# A nanobody against an HTH HARE-type domain

The target is a bacterial HTH HARE-type domain-containing protein: MMPKSPPALKVADEVWIATALLHRENPGRPDFTVTEIVERARKEGLFQPPRPSVYVHAVQHCVANRRPNPGRHRMLFETGQSRRRLFRPGDPYDPAREGGKITPAREDIPTAYGELLDWYHSEYAGRRPPVREADPLLSLRGSGTALWSDEPADEYVRRLREGWE

The starting binder is a nanobody (VHH): QVQLVESGGGLVQAGGSLRLSCAASRSGVRLLIVGWYRQAPGKQRELVADILLTGNTYYADSVKGRFTIARDNAKNTAYLQMNSLKPEDTAVYYCNAFVEDRDEEELWGQGTQVTVSS

Backbone model:
């Protein structure tokens, strides 16, 4: 039976699936590099051709403990430079990401990957995070020191990337 | 400020070759993923080839066997060797890269015209 595909797999959901697969395949590892996530997404072949937005989402748009610029999902958690894991409810996050998406909606991903959501809720989300100390980025969230870094050029480039779909 | 500096476009006859270059403007920065996109008039921009920090590559079907992407990490430079060029390869070619030394900022080059005459 062929998996039921949504009309277009969202970039954030592609990143989430790739990262979930890495966790499942490497249960002893607490996190992965952004490059590993991108490579895993390509290996799975969820979307062709490869999209540069996958990288941007793994670096920024999906990362709960980074200030939004401008993506505000809470699907990944930054554990170090270029290192990510799936976000767990209870992890610290930038307050500007309040209400942001944590997991794919089941209807937005191919049915074959619905079991990853089951795994996430029953296995992953209930586990204590490997990193329990306050994140320095979280301690700076909402401080106002970075509020004035918005630039039109960055918005233009971001819009071009998201337009790949 | 880091910028991508592109070079190597131009006019060439069908069957000919060109080599595009894309370099970071500053040493000490690491390019994470570097890719080439192209856009012909009236068409959508398409990914031609990219290369990951690990050396893994992707090629669009239309260029496989004719184009080769490579990187020189010591120079923070990527190259697109384009052989056996065809008129349908005519487009503006854009370099795209992510730089690690900041917030992993995505950068685009200004674009370089490649014209393949029959």
């Amino acid at each position: 039976m062929m998996p039921k595909s949504p009309p277009a797999l969202k970039v954030a959901d592609e990143v989430w699936i790739a990262t979930a697969l890495l966790h499942r395949e490497n249960p002893g590892r607490p996190d992965f590099t952004v490059t590993e996530i991108v490579e895993r997404a390509r290996k799975e072949g969820l979307f062709q051709p490869p999209r540069p937005s996958v990288y941007v989402h793994a670096v920024q748009h999906c990362v709960a403990n980074r200030r939004p610029n401008p993506g505000r999902h809470r699907m990944l958690f930054e554990t170090g430079q270029s290192r990510r894991r799936l976000f767990r409810p209870g992890d610290p996050y930038d307050p500007a990401r309040e209400g942001g998406k944590i997991t794919p909606a089941r209807e937005d991903i191919p049915t074959a990957y619905g079991e990853l959501l089951d795994w996430y809720h029953s296995e992953y989300a209930g586990r204590r995070p490997p990193v329990r100390e306050a994140d320095p980025l979280l301690s700076l969230r909402g401080s106002g020191t970075a509020l004035w870094s918005d630039e039109p050029a960055d918005e233009y480039v971001r819009r071009l990337r998201e337009g790949w779909e | 400020q880091v910028q991508l500096v592109e070079s190597g476009g131009g006019l060439v006859q069908a069957g000919g070759s060109l080599r595009l270059s894309c370099a970071a403007s500053r040493s000490g920065v690491r390019l994470l993923i570097v890719g080439w996109y192209r856009q012909a008039p009236g068409k959508q921009r398409e990914l031609v080839a990219d290369i990951l920090l690990t050396g893994n590559t992707y090629y669009a079907d239309s260029v496989k066997g004719r184009f080769t992407i490579a990187r020189d990490n010591a120079k923070n430079t990527a190259y697109l060797q384009m052989n056996s060029l065809k008129p349908e390869d005519t487009a503006v070619y854009y370099c795209n890269a992510f730089v690690e030394d900041r917030d992993e900022e995505e950068l685009w080059g200004q674009g370089t015209q490649v014209t393949v005459s029959s």

The site is largely helical. The target offers a charged pair, Glu39 and Arg42, and a more hydrophobic surface around Val34, Tyr55, Val56 and Val59, while its loops contribute Pro50, Arg66, Gln81 and Ser82. Numbering runs sequentially along each chain and follows no antibody scheme. All structures and binding effects here are computed, and none has been measured.

## CDR2 and its CDR1 neighbours

Round 1 introduces Ile33Leu in CDR1 with Leu52Phe and Thr54Ser in CDR2, which greatly raises predicted affinity. The starting nanobody has no reliable placement, but now Leu33 rests on the target's Tyr55, Phe52 covers its Val38, Glu39 and Arg42, and Ser54 hydrogen-bonds to Glu39. A phenyl ring suits the aliphatic stems of those charged residues, though no single substitution can take the credit. This becomes the running best.

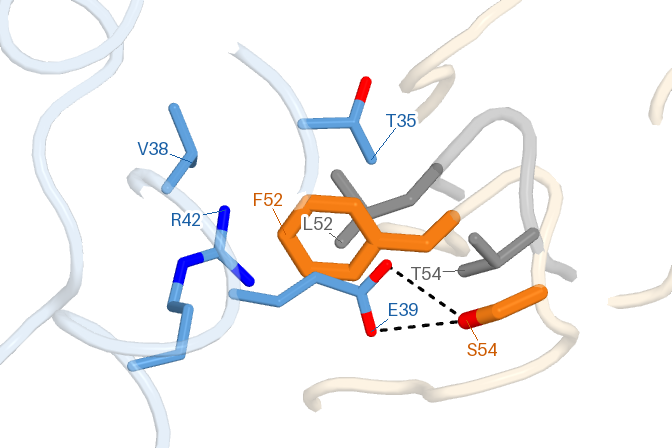
Leu52Phe and Thr54Ser beside target Thr35, Val38, Glu39 and Arg42, with old side chains gray, new ones orange and target residues blue. These views use one predicted model apiece and draw its polar contacts as dashes; a bond that most other predictions lack is treated as absent in the text.

In round 2, Asp50Trp in CDR2 makes modelled binding far weaker. Asp50 forms a salt bridge with the target's Arg42, which a bulky, neutral indole cannot replace, and the variant finds no convincing pose. Asp50 stays.

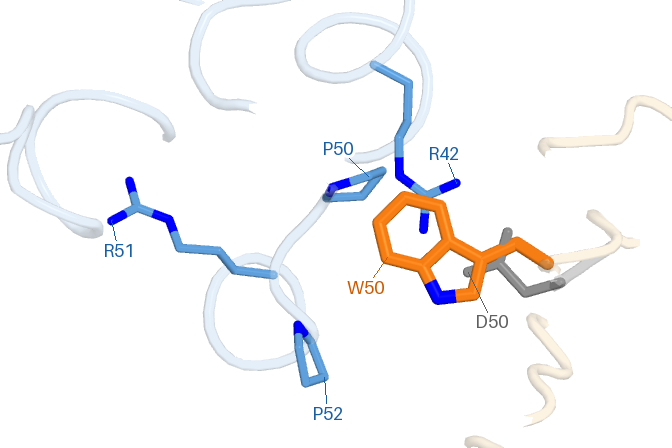
Asp50Trp laid onto the earlier pose, near target Arg42, Pro50, Arg51 and Pro52.

The round 3 variant, Leu53Ile with Asn56Thr in CDR2, is predicted to bind more strongly. Local contacts do not explain why: position 53 has no steady partner either way, and Thr56 hydrogen-bonds to the target's Glu39 as Asn56 did. Over in CDR3, Glu104 gains a hydrogen bond to target Tyr55. Both substitutions carry forward.

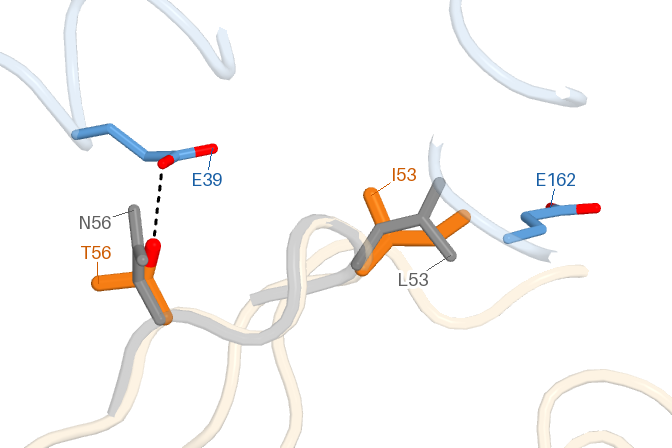
Asn56Thr and Leu53Ile with target Glu39 and Glu162, the old binder laid onto the new pose.

Introducing Leu33Phe and Ser54Thr in round 4 sharply lowers computed affinity. Both positions keep their target partners, Tyr55 and Glu39, but the binder shifts, perhaps to accommodate the extra bulk. Its Glu104 gives up the hydrogen bond to Tyr55 and takes over Asp103's salt bridge with target Arg66. The pair is dropped.

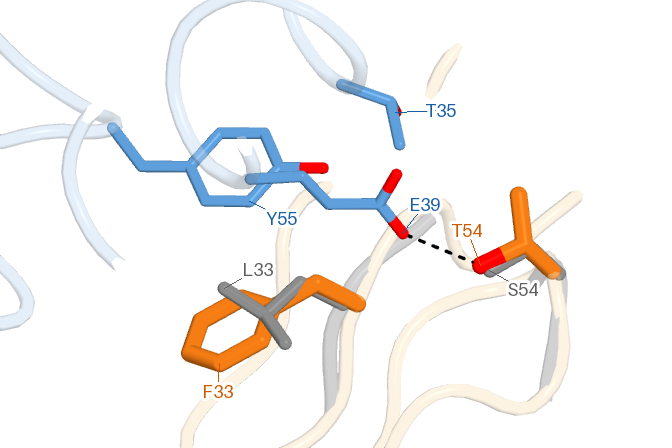
Ser54Thr and Leu33Phe with target Thr35, Glu39 and Tyr55, the old binder laid onto the new pose.

## CDR3 and the surface around Tyr55 and Arg66

In round 5, Ser54Asp together with Asp103Tyr in CDR3 makes predicted binding much weaker. No dependable pose remains. Asp54 would put a negative charge beside the target's Glu39, and Tyr103 cannot keep the salt bridge to its Arg66, so either could be responsible. Neither is kept.

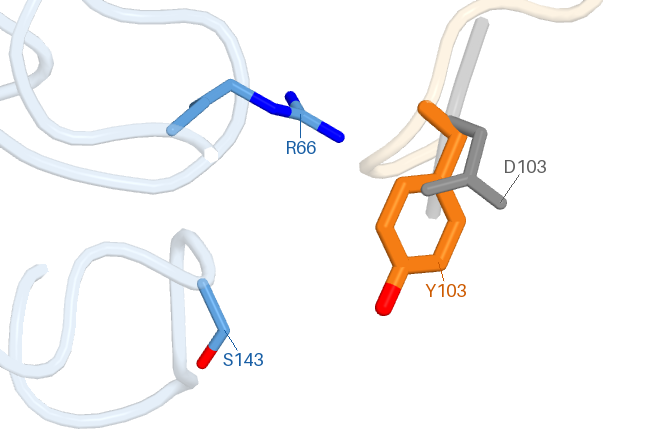
Asp103Tyr laid onto the earlier pose, near target Arg66 and Ser143.

All told, the round 6 variant, Leu32Met in CDR1 with Asp103Gln, is expected to bind more weakly. Met32 only grazes target Thr35 and Tyr55, as leucine did, while Gln103 trades the salt bridge for a light touch on target Val59 and Arg66. The binder moves, and its Thr56 and Glu104 lose their hydrogen bonds. The missing charge is a plausible cause, though it is not tested alone. The running best stands.

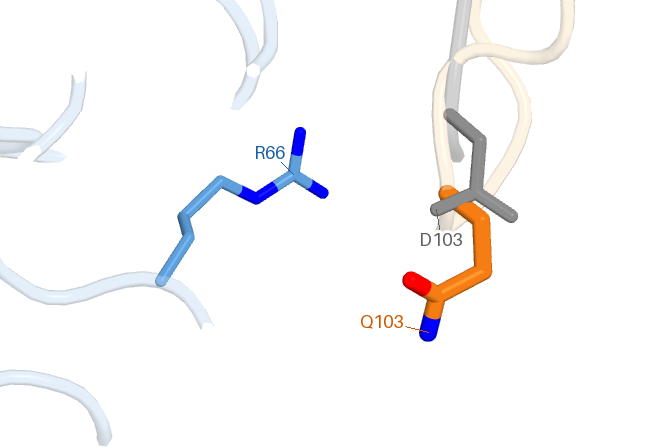
Asp103Gln beside target Arg66.

Introducing Phe98Trp into CDR3 in round 7 raises predicted affinity. Phe98 already lies against the target's Tyr55 and Val56, and the larger indole also reaches Val59, presumably burying more hydrophobic surface. The binder's Arg102 gains a backbone hydrogen bond to target Gln81 as well. Trp98 joins the running best.

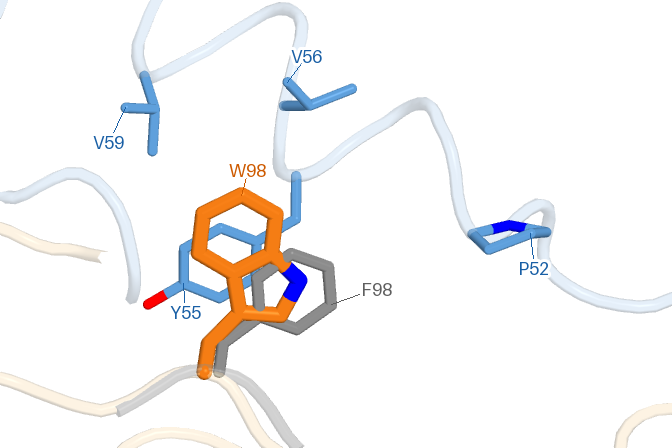
Phe98Trp among target Pro52, Tyr55, Val56 and Val59.

In round 8, Leu32Phe with Arg102Gln makes computed binding far weaker. Phe32 touches target Tyr55 in addition to Thr35, and the backbone hydrogen bond at 102 switches from target Gln81 to Arg66. Meanwhile Leu33, Trp98 and Glu104 lose their packing on the target's Tyr55, Val59 and Val34, respectively, which may outweigh the new contact. Both substitutions are discarded.

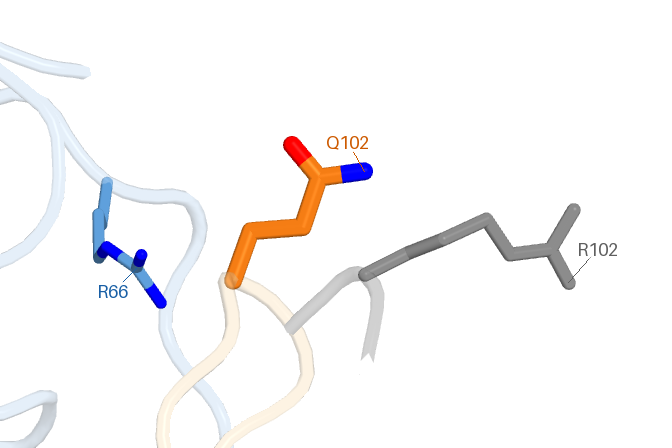
Arg102Gln with target Arg66, the old binder laid onto the new pose.

The round 9 variant, carrying Leu32Ile, Arg102Tyr and Glu104Asp, is predicted to bind far more weakly. It cannot be placed reliably. Glu104 lies along target Val34 and Val59 while hydrogen-bonding to Tyr55, and aspartate may be too short for that, but the contacts to Thr35 and Gln81 are at stake too. The running best is unchanged.

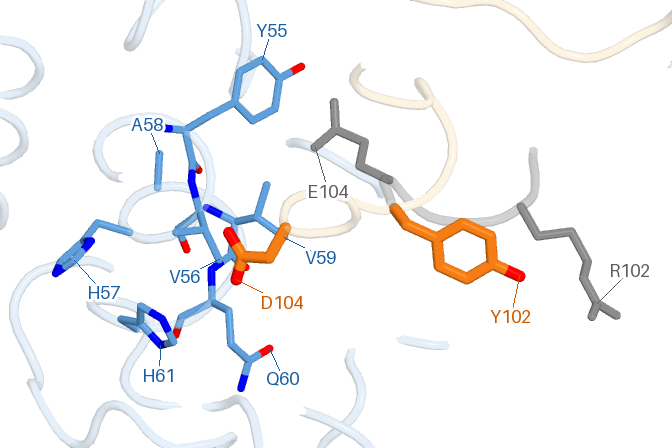
Glu104Asp and Arg102Tyr laid onto the earlier pose, along target Tyr55 to His61.

## CDR2 against Pro50, Glu39 and Arg42

Introducing Tyr58Ala into CDR2 in round 10 greatly lowers modelled affinity. Tyr58 sits against the target's Pro50, a favourable kind of ring-on-ring contact. Alanine leaves no clear pose, suggesting that this contact anchors the binder. Tyr58 stays.

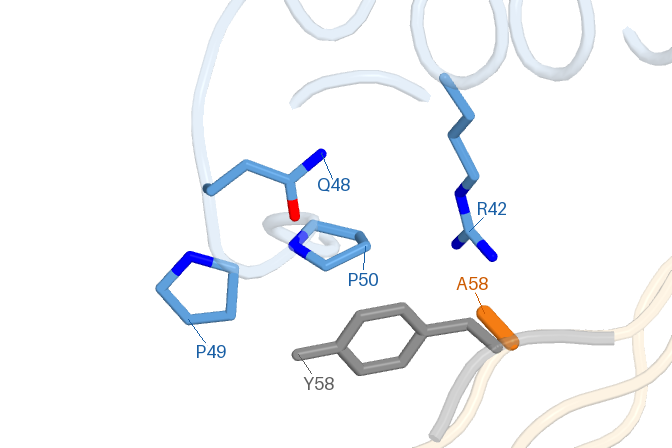
Tyr58Ala near target Arg42, Gln48, Pro49 and Pro50.

In round 11, Leu33Tyr with Tyr58Leu makes expected binding much weaker. The placement is again uncertain. Leucine offers target Pro50 no aromatic face, and tyrosine may be too large where Leu33 meets target Tyr55. The effects cannot be separated, and both substitutions are dropped.

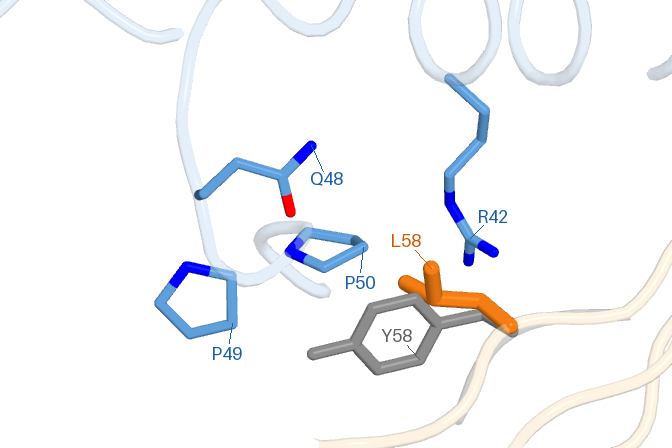
Tyr58Leu laid onto the earlier pose, near target Arg42, Gln48, Pro49 and Pro50.

Overall, the round 12 variant, Leu32Glu with Ser54Arg, is computed to bind far more weakly. The contacts do not account for this: Glu32 swaps packing on target Thr35 for a hydrogen bond, and Arg54 replaces serine's hydrogen bond with salt bridges to target Glu36 and Glu39. Perhaps desolvating the new charges costs more than they return. Neither is retained.

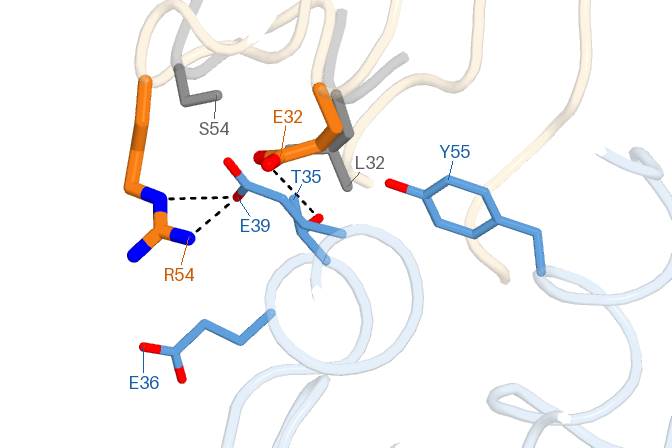
Ser54Arg and Leu32Glu with target Thr35, Glu36, Glu39 and Tyr55.

Introducing Ser54Tyr in round 13 sharply lowers predicted affinity. No trustworthy pose emerges. Tyrosine keeps a hydroxyl, but probably holds it too far out to reproduce serine's bond to the target's Glu39. Ser54 stays.

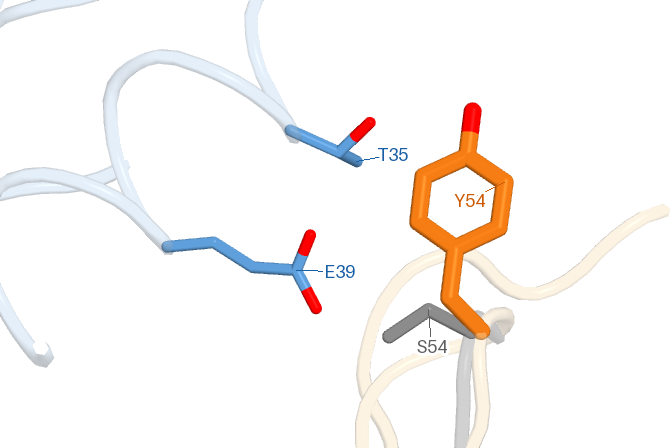
Ser54Tyr laid onto the earlier pose, beside target Thr35 and Glu39.

In round 14, Asp50Glu, Phe52Arg and Tyr58Gln together make modelled binding far weaker. They lengthen the acid paired with target Arg42, bring a positive charge near that arginine in place of a packing ring, and remove the ring on target Pro50. Any of these could explain why no settled pose remains. The running best holds.

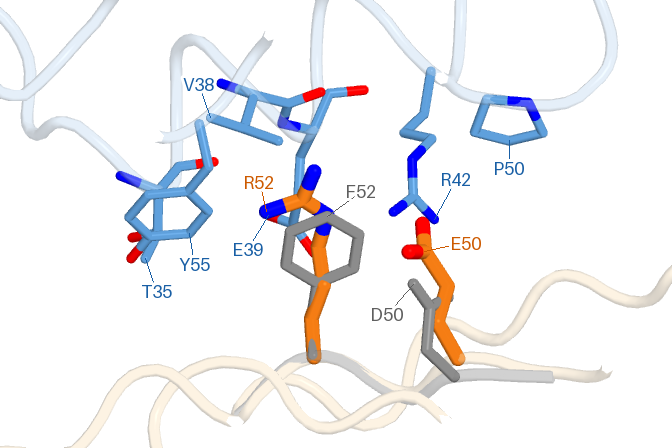
Phe52Arg and Asp50Glu laid onto the earlier pose, near target Val38, Glu39, Arg42 and Pro50.

## CDR3 beside Gln81 and Ser82

The round 15 variant, Arg102Leu, is expected to bind much more weakly. The backbone hydrogen bond to target Gln81 fades to a glancing contact, the binder shifts, and Trp98 loses target Val59. Since leucine has the same backbone, its effect is presumably indirect, through how the loop sits. It is not kept.

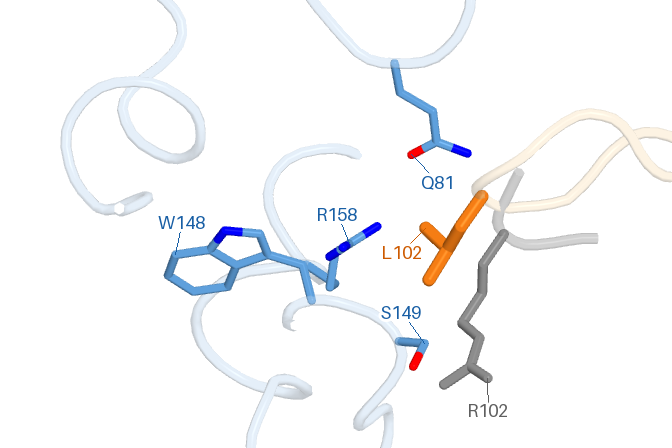
Arg102Leu with target Gln81, Trp148, Ser149 and Arg158, the old binder laid onto the new pose.

Introducing Arg102Ala and Glu104Ile in round 16 raises predicted affinity. Ala102 preserves the backbone bond to target Gln81. Ile104 forgoes the hydrogen bond to target Tyr55 but packs against that residue and Ser82, as well as Val34 and Val59, while Trp98 lets go of Val59. A branched hydrocarbon plausibly suits this mostly apolar patch better than a carboxylate, though neither substitution is tested alone. Both are kept.

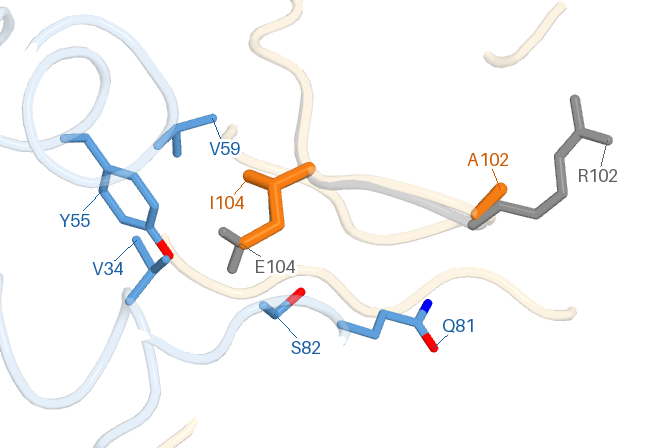
Glu104Ile and Arg102Ala with target Val34, Tyr55, Val59, Gln81 and Ser82, the old binder laid onto the new pose.

## The whole interface

The best design overall is the round 16 variant: QVQLVESGGGLVQAGGSLRLSCAASRSGVRLLLVGWYRQAPGKQRELVADIFISGTTYYADSVKGRFTIARDNAKNTAYLQMNSLKPEDTAVYYCNAWVEDADIEELWGQGTQVTVSS

It carries Ile33Leu, Leu52Phe, Leu53Ile, Thr54Ser, Asn56Thr, Phe98Trp, Arg102Ala and Glu104Ile. Its interface is confidently modelled, and it is predicted to bind far more strongly than the starting nanobody.

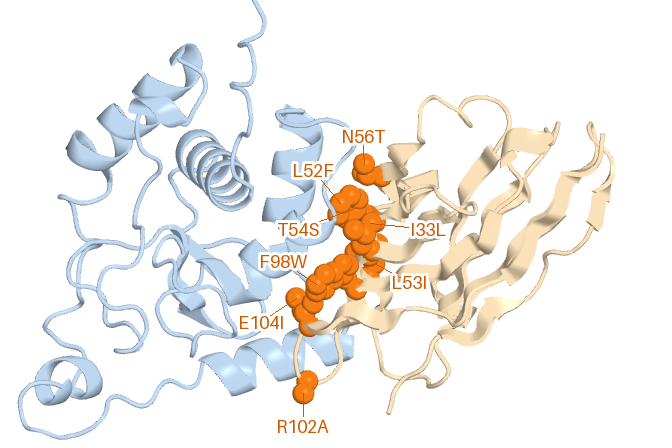
The final complex, with the target pale blue, the binder pale orange and side chains that differ from the start as orange spheres.

The predictions favour hydrophobic cover around the target's Tyr55, supplied by the binder's Leu32, Leu33, Trp98 and Ile104. They also favour aromatic rings in CDR2: Phe52 across target Thr35, Val38, Glu39 and Arg42, and Tyr58, joined by framework Leu47, on target Pro50.

Around that packing, they favour aspartates at binder positions 50 and 103 for the target's Arg42 and Arg66, and a small hydrogen-bond donor, Ser54, for its Glu39. The binder's Glu100 adds a hydrogen bond to target Ser82. Position 102 fares best when its backbone bond to target Gln81 survives, as with arginine or alanine.

The clearest things to avoid, each predicted to weaken binding on its own, are tryptophan at 50, tyrosine at 54, alanine at 58 and leucine at 102. The combined substitutions also caution, less directly, against aromatics at 32 or 33, new charges at 32 or 54, and losing the charge at 103.